Biochemist: The target is the ribosomal subunit interface protein.

Target sequence: MQVIVESKNLEVTKAIREFAEKQARKLSKLSGRITRIRLFLETIPKKRNDPHANTVTYEVEVPGKNVVITSKAVDMYEAIVAATNTAARRMRKQFEKKITKRRSKIEEE

Starting nanobody, numbered sequentially along the chain: QVQLVESGGGLVQAGGSLRLSCAASGSISSYLPPGWYRQAPGKQRELVAAIFSDGSTYYADSVKGRFTLSRDNAKNTVYLQMNSLKPEDTAVYYCNVDGNRQYWGQGTQVTVSS

The predicted pose of the binder on its target:
């Protein structure tokens, strides 16, 4: 599984990059089908305490479909964790949907 | 507008405990995530524990189960209780309400001897 951290309008520090990579690798434990995770980090510093100043976009690549999640927070570390949690929840729902569809097929036969 | 003072560091033997305090002067916005960071020599500053704006807590995997974050809003203070300390926890510890900001105090040194 490949993890790529990119940024716009912000110099990504080694500390933030390391943090983002560690968070993203936690998603690999949800499914072996994840081939790539790409994170896009963006800061728009308008006000010091702006709860929308930091944006993290997760692009989770699975065979046949990409899942895209966006989260915003007042702090970049918080935005990264929020996006990771949302991605994990989204991936679990995708697995539950596929399990239900497979079971319905078996019952019809 | 927020001034942060870290305290409570020191020298302790492995397996010991310390409680760090982060006292804030001035207003703390409910949108700022109060948190503890640390920096060991030759390493990047890393997030150790935080109370995020949604009220949830975060702990780095390296400290989960050993460190406990708490907040006393009446005293405008955040605490980090550090138990079962290891030499790898040796670092300067900083508190901050915004990990991207320039408001970093001098920090408090924690040294864990084997």
């Amino acid at each position: 599984m490949q993890v790529i951290v990119e940024s716009k309008n912000l110099e990504v520090t080694k500390a933030i990059r390391e943090f983002a990579e560690k968070q993203a690798r936690k998603l690999s434990k949800l499914s072996g089908r994840i081939t790539r995770i790409r994170l896009f980090l963006e800061t728009i510093p308008k006000k010091r305490n702006d709860p929308h100043a930091n944006t993290v976009t997760y692009e989770v690549e699975v065979p046949g479909k990409n899942v895209v999640i966006t989260s915003k927070a007042v702090d970049m570390y918080e935005a990264i964790v929020a996006a990771t949690n949302t991605a994990a929840r989204r991936m679990r729902k995708q697995f539950e949907k596929k399990i239900t569809k497979r079971r319905s097929k078996i019952e019809e036969e | 507008q927020v001034q942060l003072v870290e305290s409570g560091g020191g020298l302790v033997q492995a397996g010991g405990s310390l409680r760090l305090s982060c006292a804030a002067s001035g207003s703390i916005s409910s949108y700022l995530p109060p948190g503890w960071y640390r920096q060991a020599p030759g390493k990047q500053r890393e997030l150790v524990a935080a109370i995020f704006s949604d009220g949830s807590t975060y702990y780095a995997d390296s400290v989960k189960g050993r460190f406990t974050l708490s907040r006393d809003n009446a005293k405008n203070t955040v605490y980090l209780q550090m138990n079962s300390l290891k030499p790898e926890d040796t670092a300067v510890y900083y508190c901050n309400v915004d990990g991207n900001r320039q408001y970093w105090g001098q920090g408090t040194q924690v040294t864990v001897s084997s």

Structural biologist: Every structure and binding effect here is computed rather than measured.

Biochemist: With Arg101Lys and Gln102Arg in the binder's CDR3, does it become less sticky toward the target?

Structural biologist: Yes, much less sticky in the prediction, with no reliable pose. Arg101 sits near the target's like-charged Arg48, and Gln102 makes no steady contact. Lysine keeps that positive charge and arginine adds another, but these contacts hardly explain so large a drop. The starting design remains the parent.

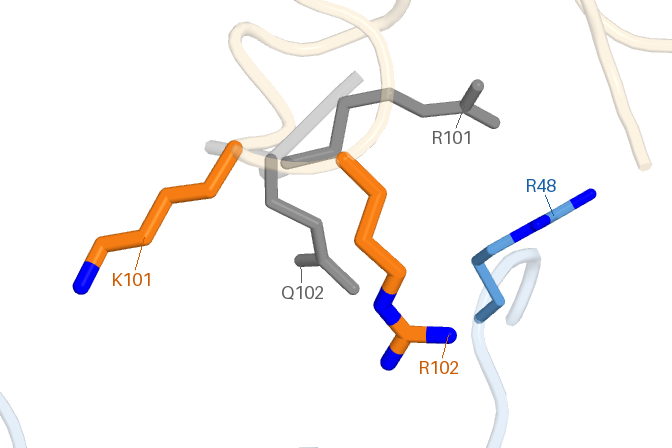
Arg101Lys and Gln102Arg near target Arg48, with old side chains gray, new ones orange and target residues blue. Dashes in these pictures mark polar contacts in a single prediction; the discussion ignores those that don't recur across predictions.

Biochemist: After Tyr31Leu and Pro33Asn in CDR1, does binding go down?

Structural biologist: No, predicted binding goes up. Pro33 rests against target Val74, whereas Asn33 hydrogen-bonds to Asp75 and Glu78; its amide can donate to carboxylates, which proline cannot. Tyr31 only grazes target Asn49 and Val74, and Leu31 has no steady partner. The binder's Gly99 loses a backbone hydrogen bond to Asp75. The new bonds plausibly outweigh that, though neither replacement is isolated. This becomes the parent.

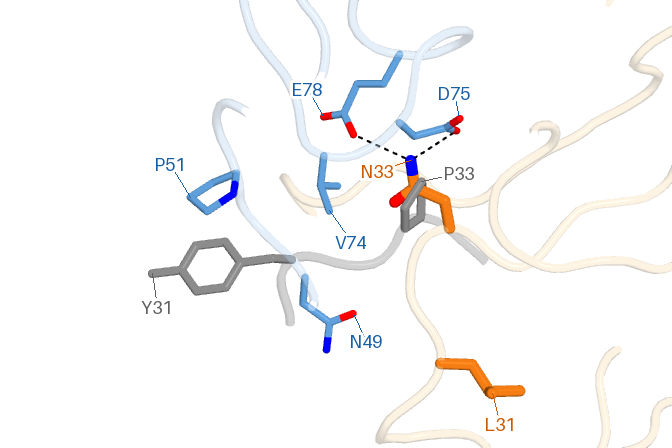
Tyr31Leu and Pro33Asn with target Asn49, Val74, Asp75 and Glu78.

Biochemist: If the binder carried Asn33Arg and, in CDR3, Asp98Lys, would binding get stronger?

Structural biologist: No, it is predicted to weaken sharply, leaving no credible pose. Asp98 lies near the target's like-charged Asp75, so positive charges look attractive here. But Asn33 already bonds to that acidic patch, and two long side chains may not fit.

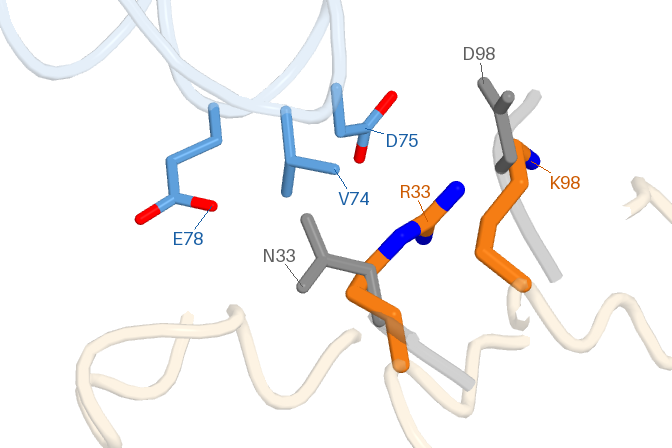
Asn33Arg and Asp98Lys with target Val74, Asp75 and Glu78.

Biochemist: Do Leu32Phe in CDR1 and Phe52Tyr in CDR2 bring stronger binding than the parent's?

Structural biologist: No, modelled binding weakens greatly, and the binder's placement is uncertain. Leu32 leans on target Asn49, while Phe52 packs against Tyr77, Glu78 and Val81 on a target helix. Either the added bulk at 32 or the hydroxyl at 52 could spoil the fit.

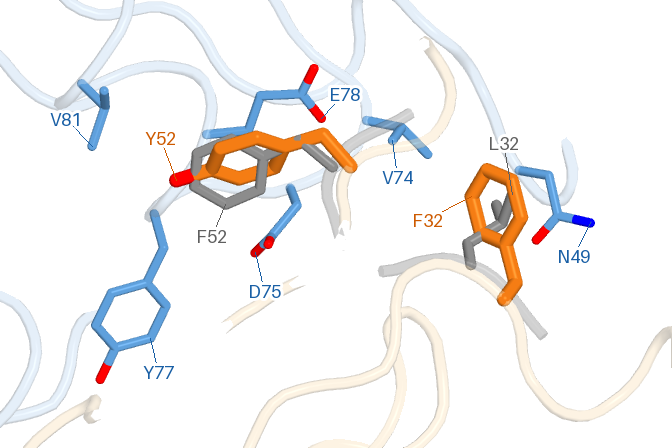
Leu32Phe and Phe52Tyr with target Asn49, Tyr77, Glu78 and Val81.

Biochemist: With Leu32Ala and, in CDR2, Ser53Asp, is the binder less sticky?

Structural biologist: Yes, far less by prediction, with no dependable pose. Ser53 holds target Glu78 through both backbone and side-chain hydrogen bonds. Aspartate would swap a donor for a repelling charge, and alanine would shorten the reach to target Asn49.

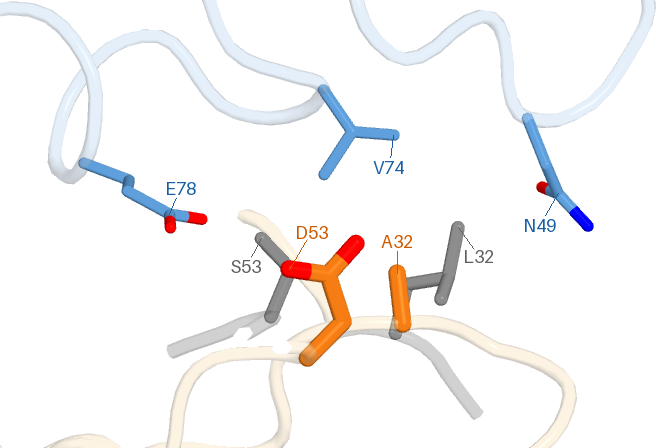
Leu32Ala and Ser53Asp with target Asn49, Val74 and Glu78.

Biochemist: After Gly99Leu and Gln102Arg in CDR3, does binding fall?

Structural biologist: No, computed binding rises. Gly99 has no steady contact in the parent, while Leu99 packs against Val74 in a target loop. Position 102 has no stable partner before or after, so the new hydrophobic contact is the likelier cause, though it isn't isolated. Both replacements enter the new parent, where Asn33 bonds only to target Glu78.

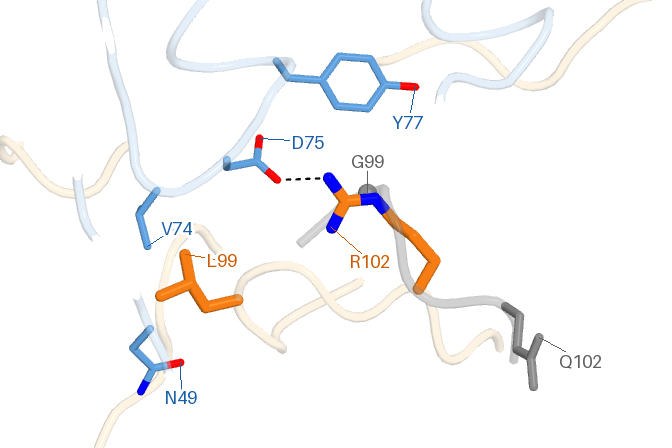
Gly99Leu and Gln102Arg with target Asn49, Val74, Asp75 and Tyr77.

Biochemist: Would Phe52Val and Asp54Tyr in CDR2 strengthen binding?

Structural biologist: No, it is expected to weaken greatly, and no convincing pose emerges. Tyrosine removes Asp54's negative charge beside target Glu78, but valine probably cannot span Tyr77, Glu78 and Val81 as the Phe52 ring does.

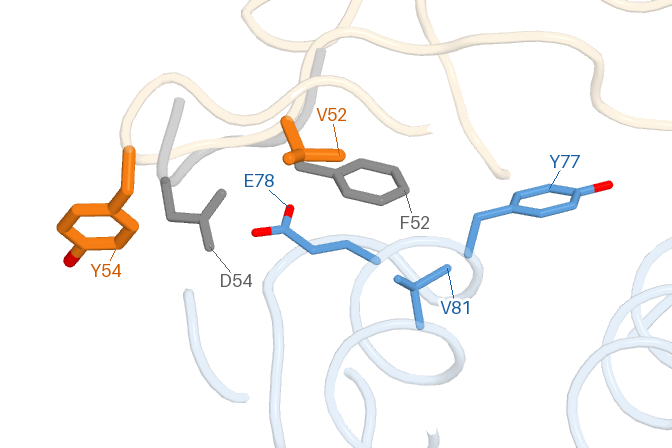
Phe52Val and Asp54Tyr with target Tyr77, Glu78 and Val81.

Biochemist: Do Asn33Val and Arg101Lys bring stronger binding than the parent's?

Structural biologist: No, predicted binding is far weaker, with the pose unresolved. Valine cannot make Asn33's hydrogen bond to target Glu78. Arg101 has no steady contact in this parent, yet both variants with Lys101 fare badly, so I can't blame valine alone.

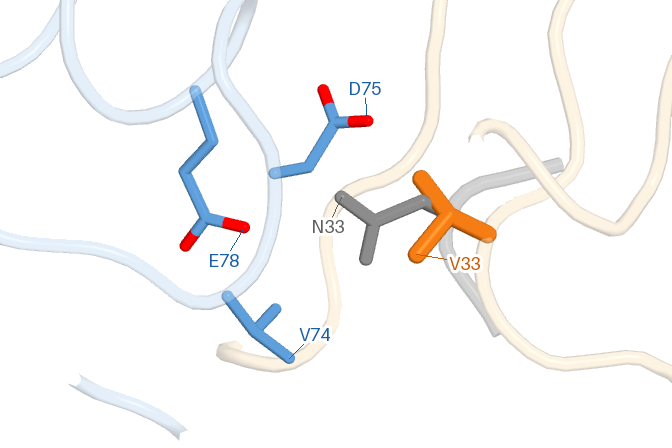
Asn33Val with target Val74, Asp75 and Glu78.

Biochemist: With Asn33Thr and Arg102Gln, does the binder lose stickiness?

Structural biologist: Yes, a great deal in the model. Thr33 merely brushes target Val74 and Glu78, without asparagine's hydrogen bond, perhaps because its hydroxyl has less reach. Neither residue at 102 makes steady contact, though an indirect effect is possible.

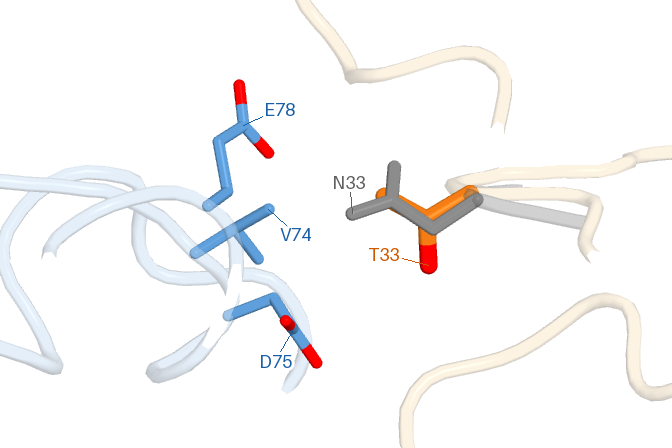
Asn33Thr with target Val74, Asp75 and Glu78.

Biochemist: After Phe52Leu and Tyr58Met in CDR2, does binding go down?

Structural biologist: Yes, the prediction falls steeply and offers no trustworthy pose. Tyr58 packs against target Phe19 and Val81 and hydrogen-bonds to Gln23, while Phe52 also covers Val81. Both replacements are hydrophobic, which suggests this helical surface needs ring shape, the hydroxyl, or both.

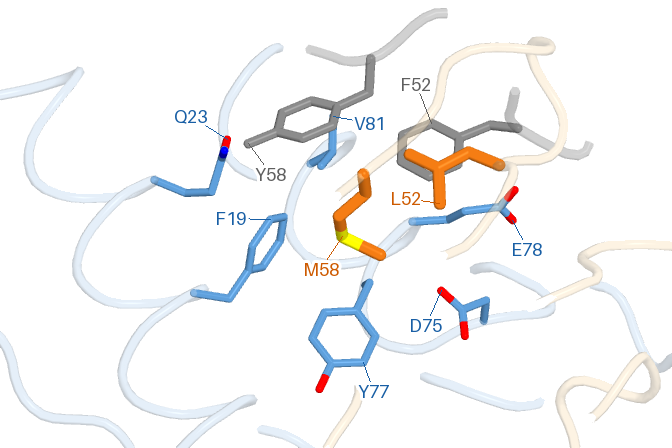
Phe52Leu and Tyr58Met with target Phe19, Gln23, Tyr77, Glu78 and Val81.

Biochemist: If the binder carried Ser53Gly and Tyr58Leu, would it bind more strongly?

Structural biologist: No, much more weakly by prediction, without a settled pose. Glycine removes the hydroxyl that bonds to target Glu78 and may loosen the loop. Leucine gives up the ring against Phe19 and the bond to Gln23. Either loss could matter.

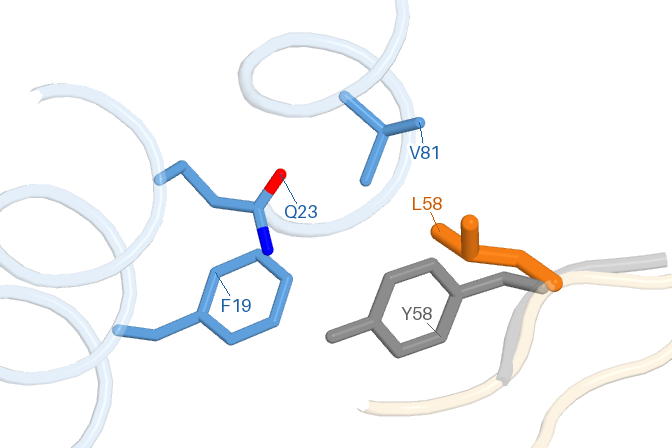
Tyr58Leu with target Phe19, Gln23 and Val81.

Biochemist: Do Asn33Val and Asp54Lys bring stronger binding than the parent's?

Structural biologist: No, predicted binding roughly matches it. Val33 trades the hydrogen bond to target Glu78 for packing against Asp75. Lys54 removes the like-charge pairing with Glu78 and bonds to it through the backbone, and the binder's Leu32 regains contact with target Asn49. Gains and losses may cancel, so Asn33 seems dispensable in this setting. The parent stays.

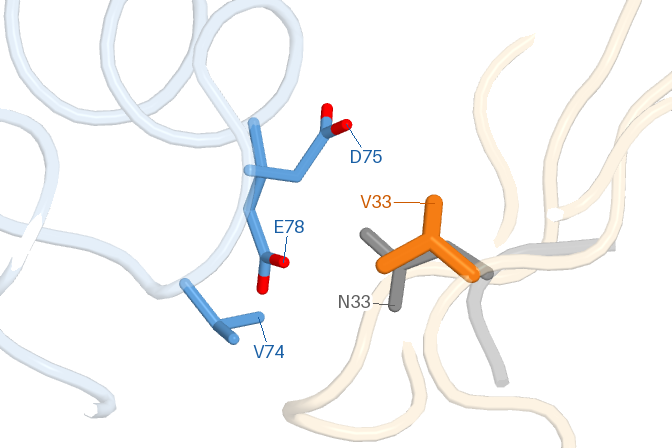
Asn33Val with target Val74, Asp75 and Glu78.

Biochemist: With Phe52Met and, in CDR3, Asn100Thr, is the binder less sticky?

Structural biologist: Yes, far less in the computation, which finds no firm pose. Flexible methionine may be a poor substitute for a flat ring against target Tyr77 and Val81. Asn100 has no steady contact, so its share is unclear.

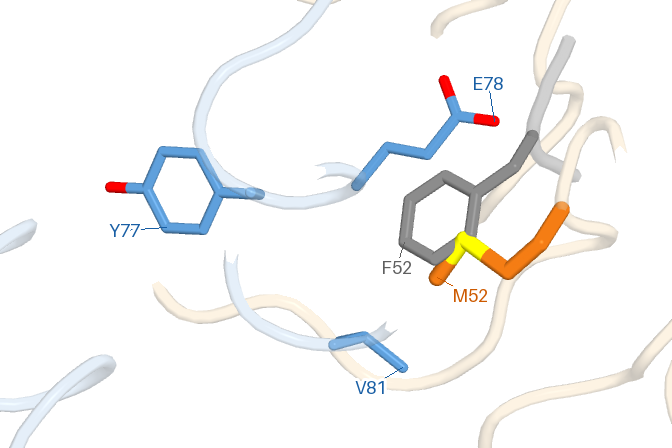
Phe52Met with target Tyr77, Glu78 and Val81.

Biochemist: After Ser53Asn and Asn100Tyr, does binding drop?

Structural biologist: Yes, predicted binding drops heavily, and the pose is in doubt. Asparagine can donate hydrogen bonds, but may be too large to reproduce serine's double grip on target Glu78. Tyrosine also adds bulk where Asn100 has no regular partner.

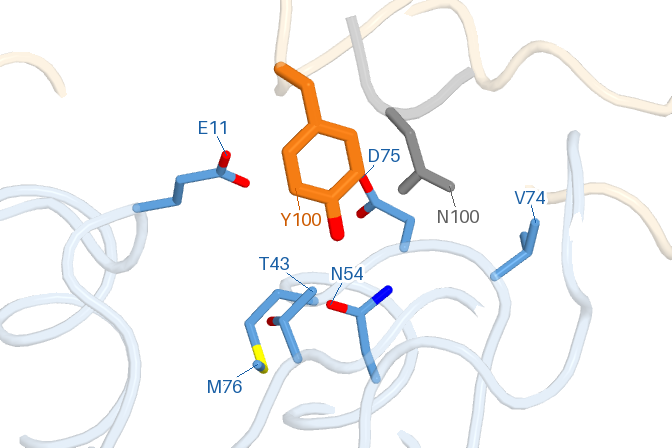
Asn100Tyr with target Asn54, Val74, Asp75 and Met76.

Biochemist: Would Asn100Arg and Arg102Lys make binding stronger?

Structural biologist: No, it is modelled as much weaker, with no reliable pose. Neither parent residue touches the target steadily, so the contacts don't explain this. Asn100 might help shape CDR3, but that is a guess.

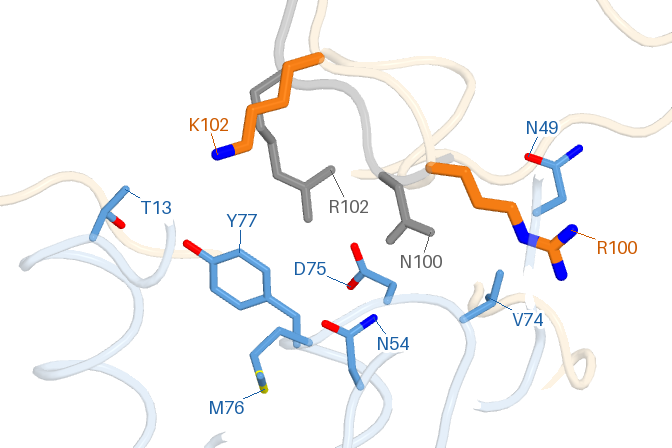
Asn100Arg and Arg102Lys with target Asn49, Val74, Asp75 and Tyr77.

Biochemist: Do Asp54Thr and Tyr58Val bring stronger binding than the parent's?

Structural biologist: No, computed binding weakens greatly. Thr54 sheds the negative charge but only skims target Glu78. Val58 scarcely reaches Val81, and loses the Phe19 packing and Gln23 hydrogen bond. Those losses probably outweigh any relief from repulsion.

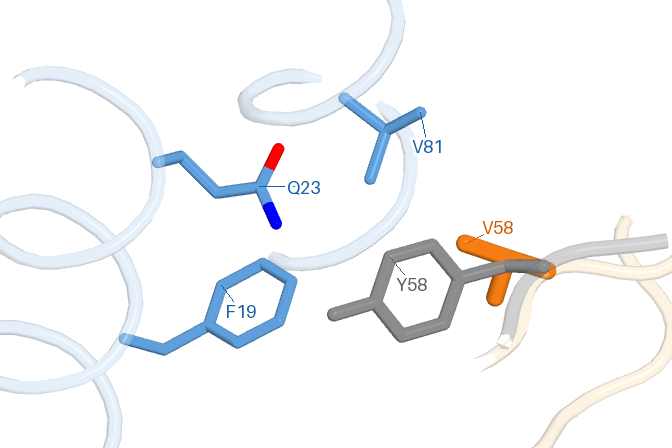
Tyr58Val with target Phe19, Gln23 and Val81.

Biochemist: With Asn33His and Asn100Leu, does the binder become less sticky?

Structural biologist: Yes, far less in the prediction, and it cannot be placed with confidence. Histidine's ring may not present a donor to target Glu78 as Asn33 does. Leucine removes a polar group at 100, with no steady contact there to explain an effect.

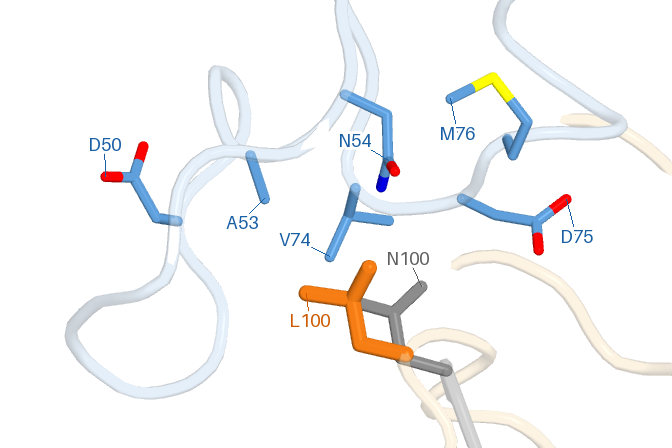
Asn100Leu with target Asn54, Val74, Asp75 and Met76.

Biochemist: After Asn33Phe and Asn100Gly, does binding go down?

Structural biologist: Yes, a long way by prediction, with no credible pose. Phenylalanine would put a large nonpolar ring where Asn33 bonds to target Glu78, and glycine could make CDR3 floppier. The two effects can't be separated.

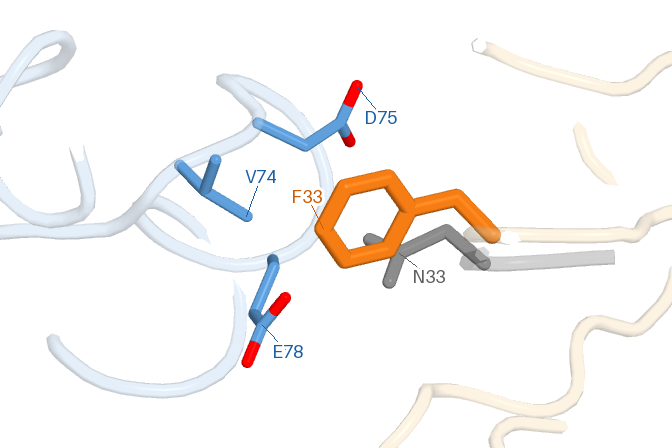
Asn33Phe with target Val74, Asp75 and Glu78.

Biochemist: If the binder carried Phe52His and Tyr58Ser, would binding get stronger?

Structural biologist: No, it is expected to weaken severely, leaving the pose undefined. Histidine is smaller and more polar than the ring against target Tyr77 and Val81. Serine keeps a hydroxyl, but is probably too short to reach Gln23 or cover Phe19.

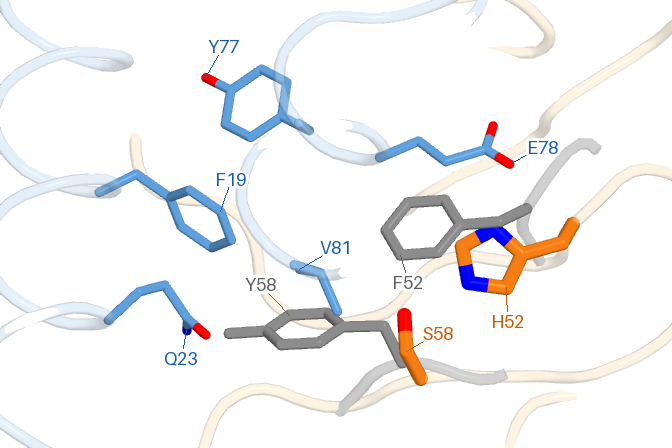
Phe52His and Tyr58Ser with target Phe19, Gln23, Tyr77, Glu78 and Val81.

Biochemist: Which design comes out best overall?

Structural biologist: The parent from round six, carrying Tyr31Leu, Pro33Asn, Gly99Leu and Gln102Arg. It is predicted to bind far better than the start, with moderate confidence in the interface.

Final sequence: QVQLVESGGGLVQAGGSLRLSCAASGSISSLLNPGWYRQAPGKQRELVAAIFSDGSTYYADSVKGRFTLSRDNAKNTVYLQMNSLKPEDTAVYYCNVDLNRRYWGQGTQVTVSS

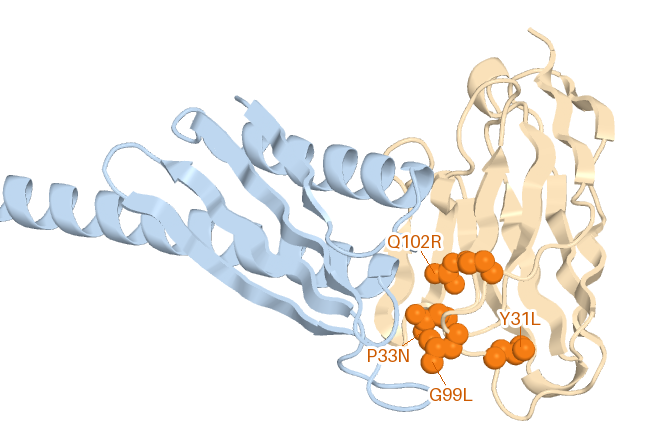
The whole final complex, with the target pale blue, the binder pale orange and side chains that differ from the start as orange spheres.

Biochemist: What does this target want from a binder?

Structural biologist: The predictions favor aromatic cover for its helices: binder Phe52 against Tyr77, Glu78 and Val81, and Tyr58 against Phe19 and Val81, with a hydrogen bond to Gln23. They favor small hydrogen-bond donors around target Glu78, namely Ser53 and Asn33, although Val33 with Lys54 does about as well. A hydrophobic side chain at 99 suits target Val74.

The unchanged framework also carries the modelled interface. Binder Tyr37 and Leu47 pack against target Tyr77, Leu47 also meets Phe19, and Gln44 lies against Lys14, Ala15 and Glu18. Binder Glu46 and Asp61 form salt bridges with target Lys22 and Lys26, respectively.

The predictions argue against replacing Phe52, Ser53 or Tyr58, putting bulk at 33, or giving up packing just to remove a like charge. Variants that change Asn100 or Arg101 also fare badly, although neither has a steady contact in the final design. Since every round pairs two replacements, each of these single-position preferences remains an inference.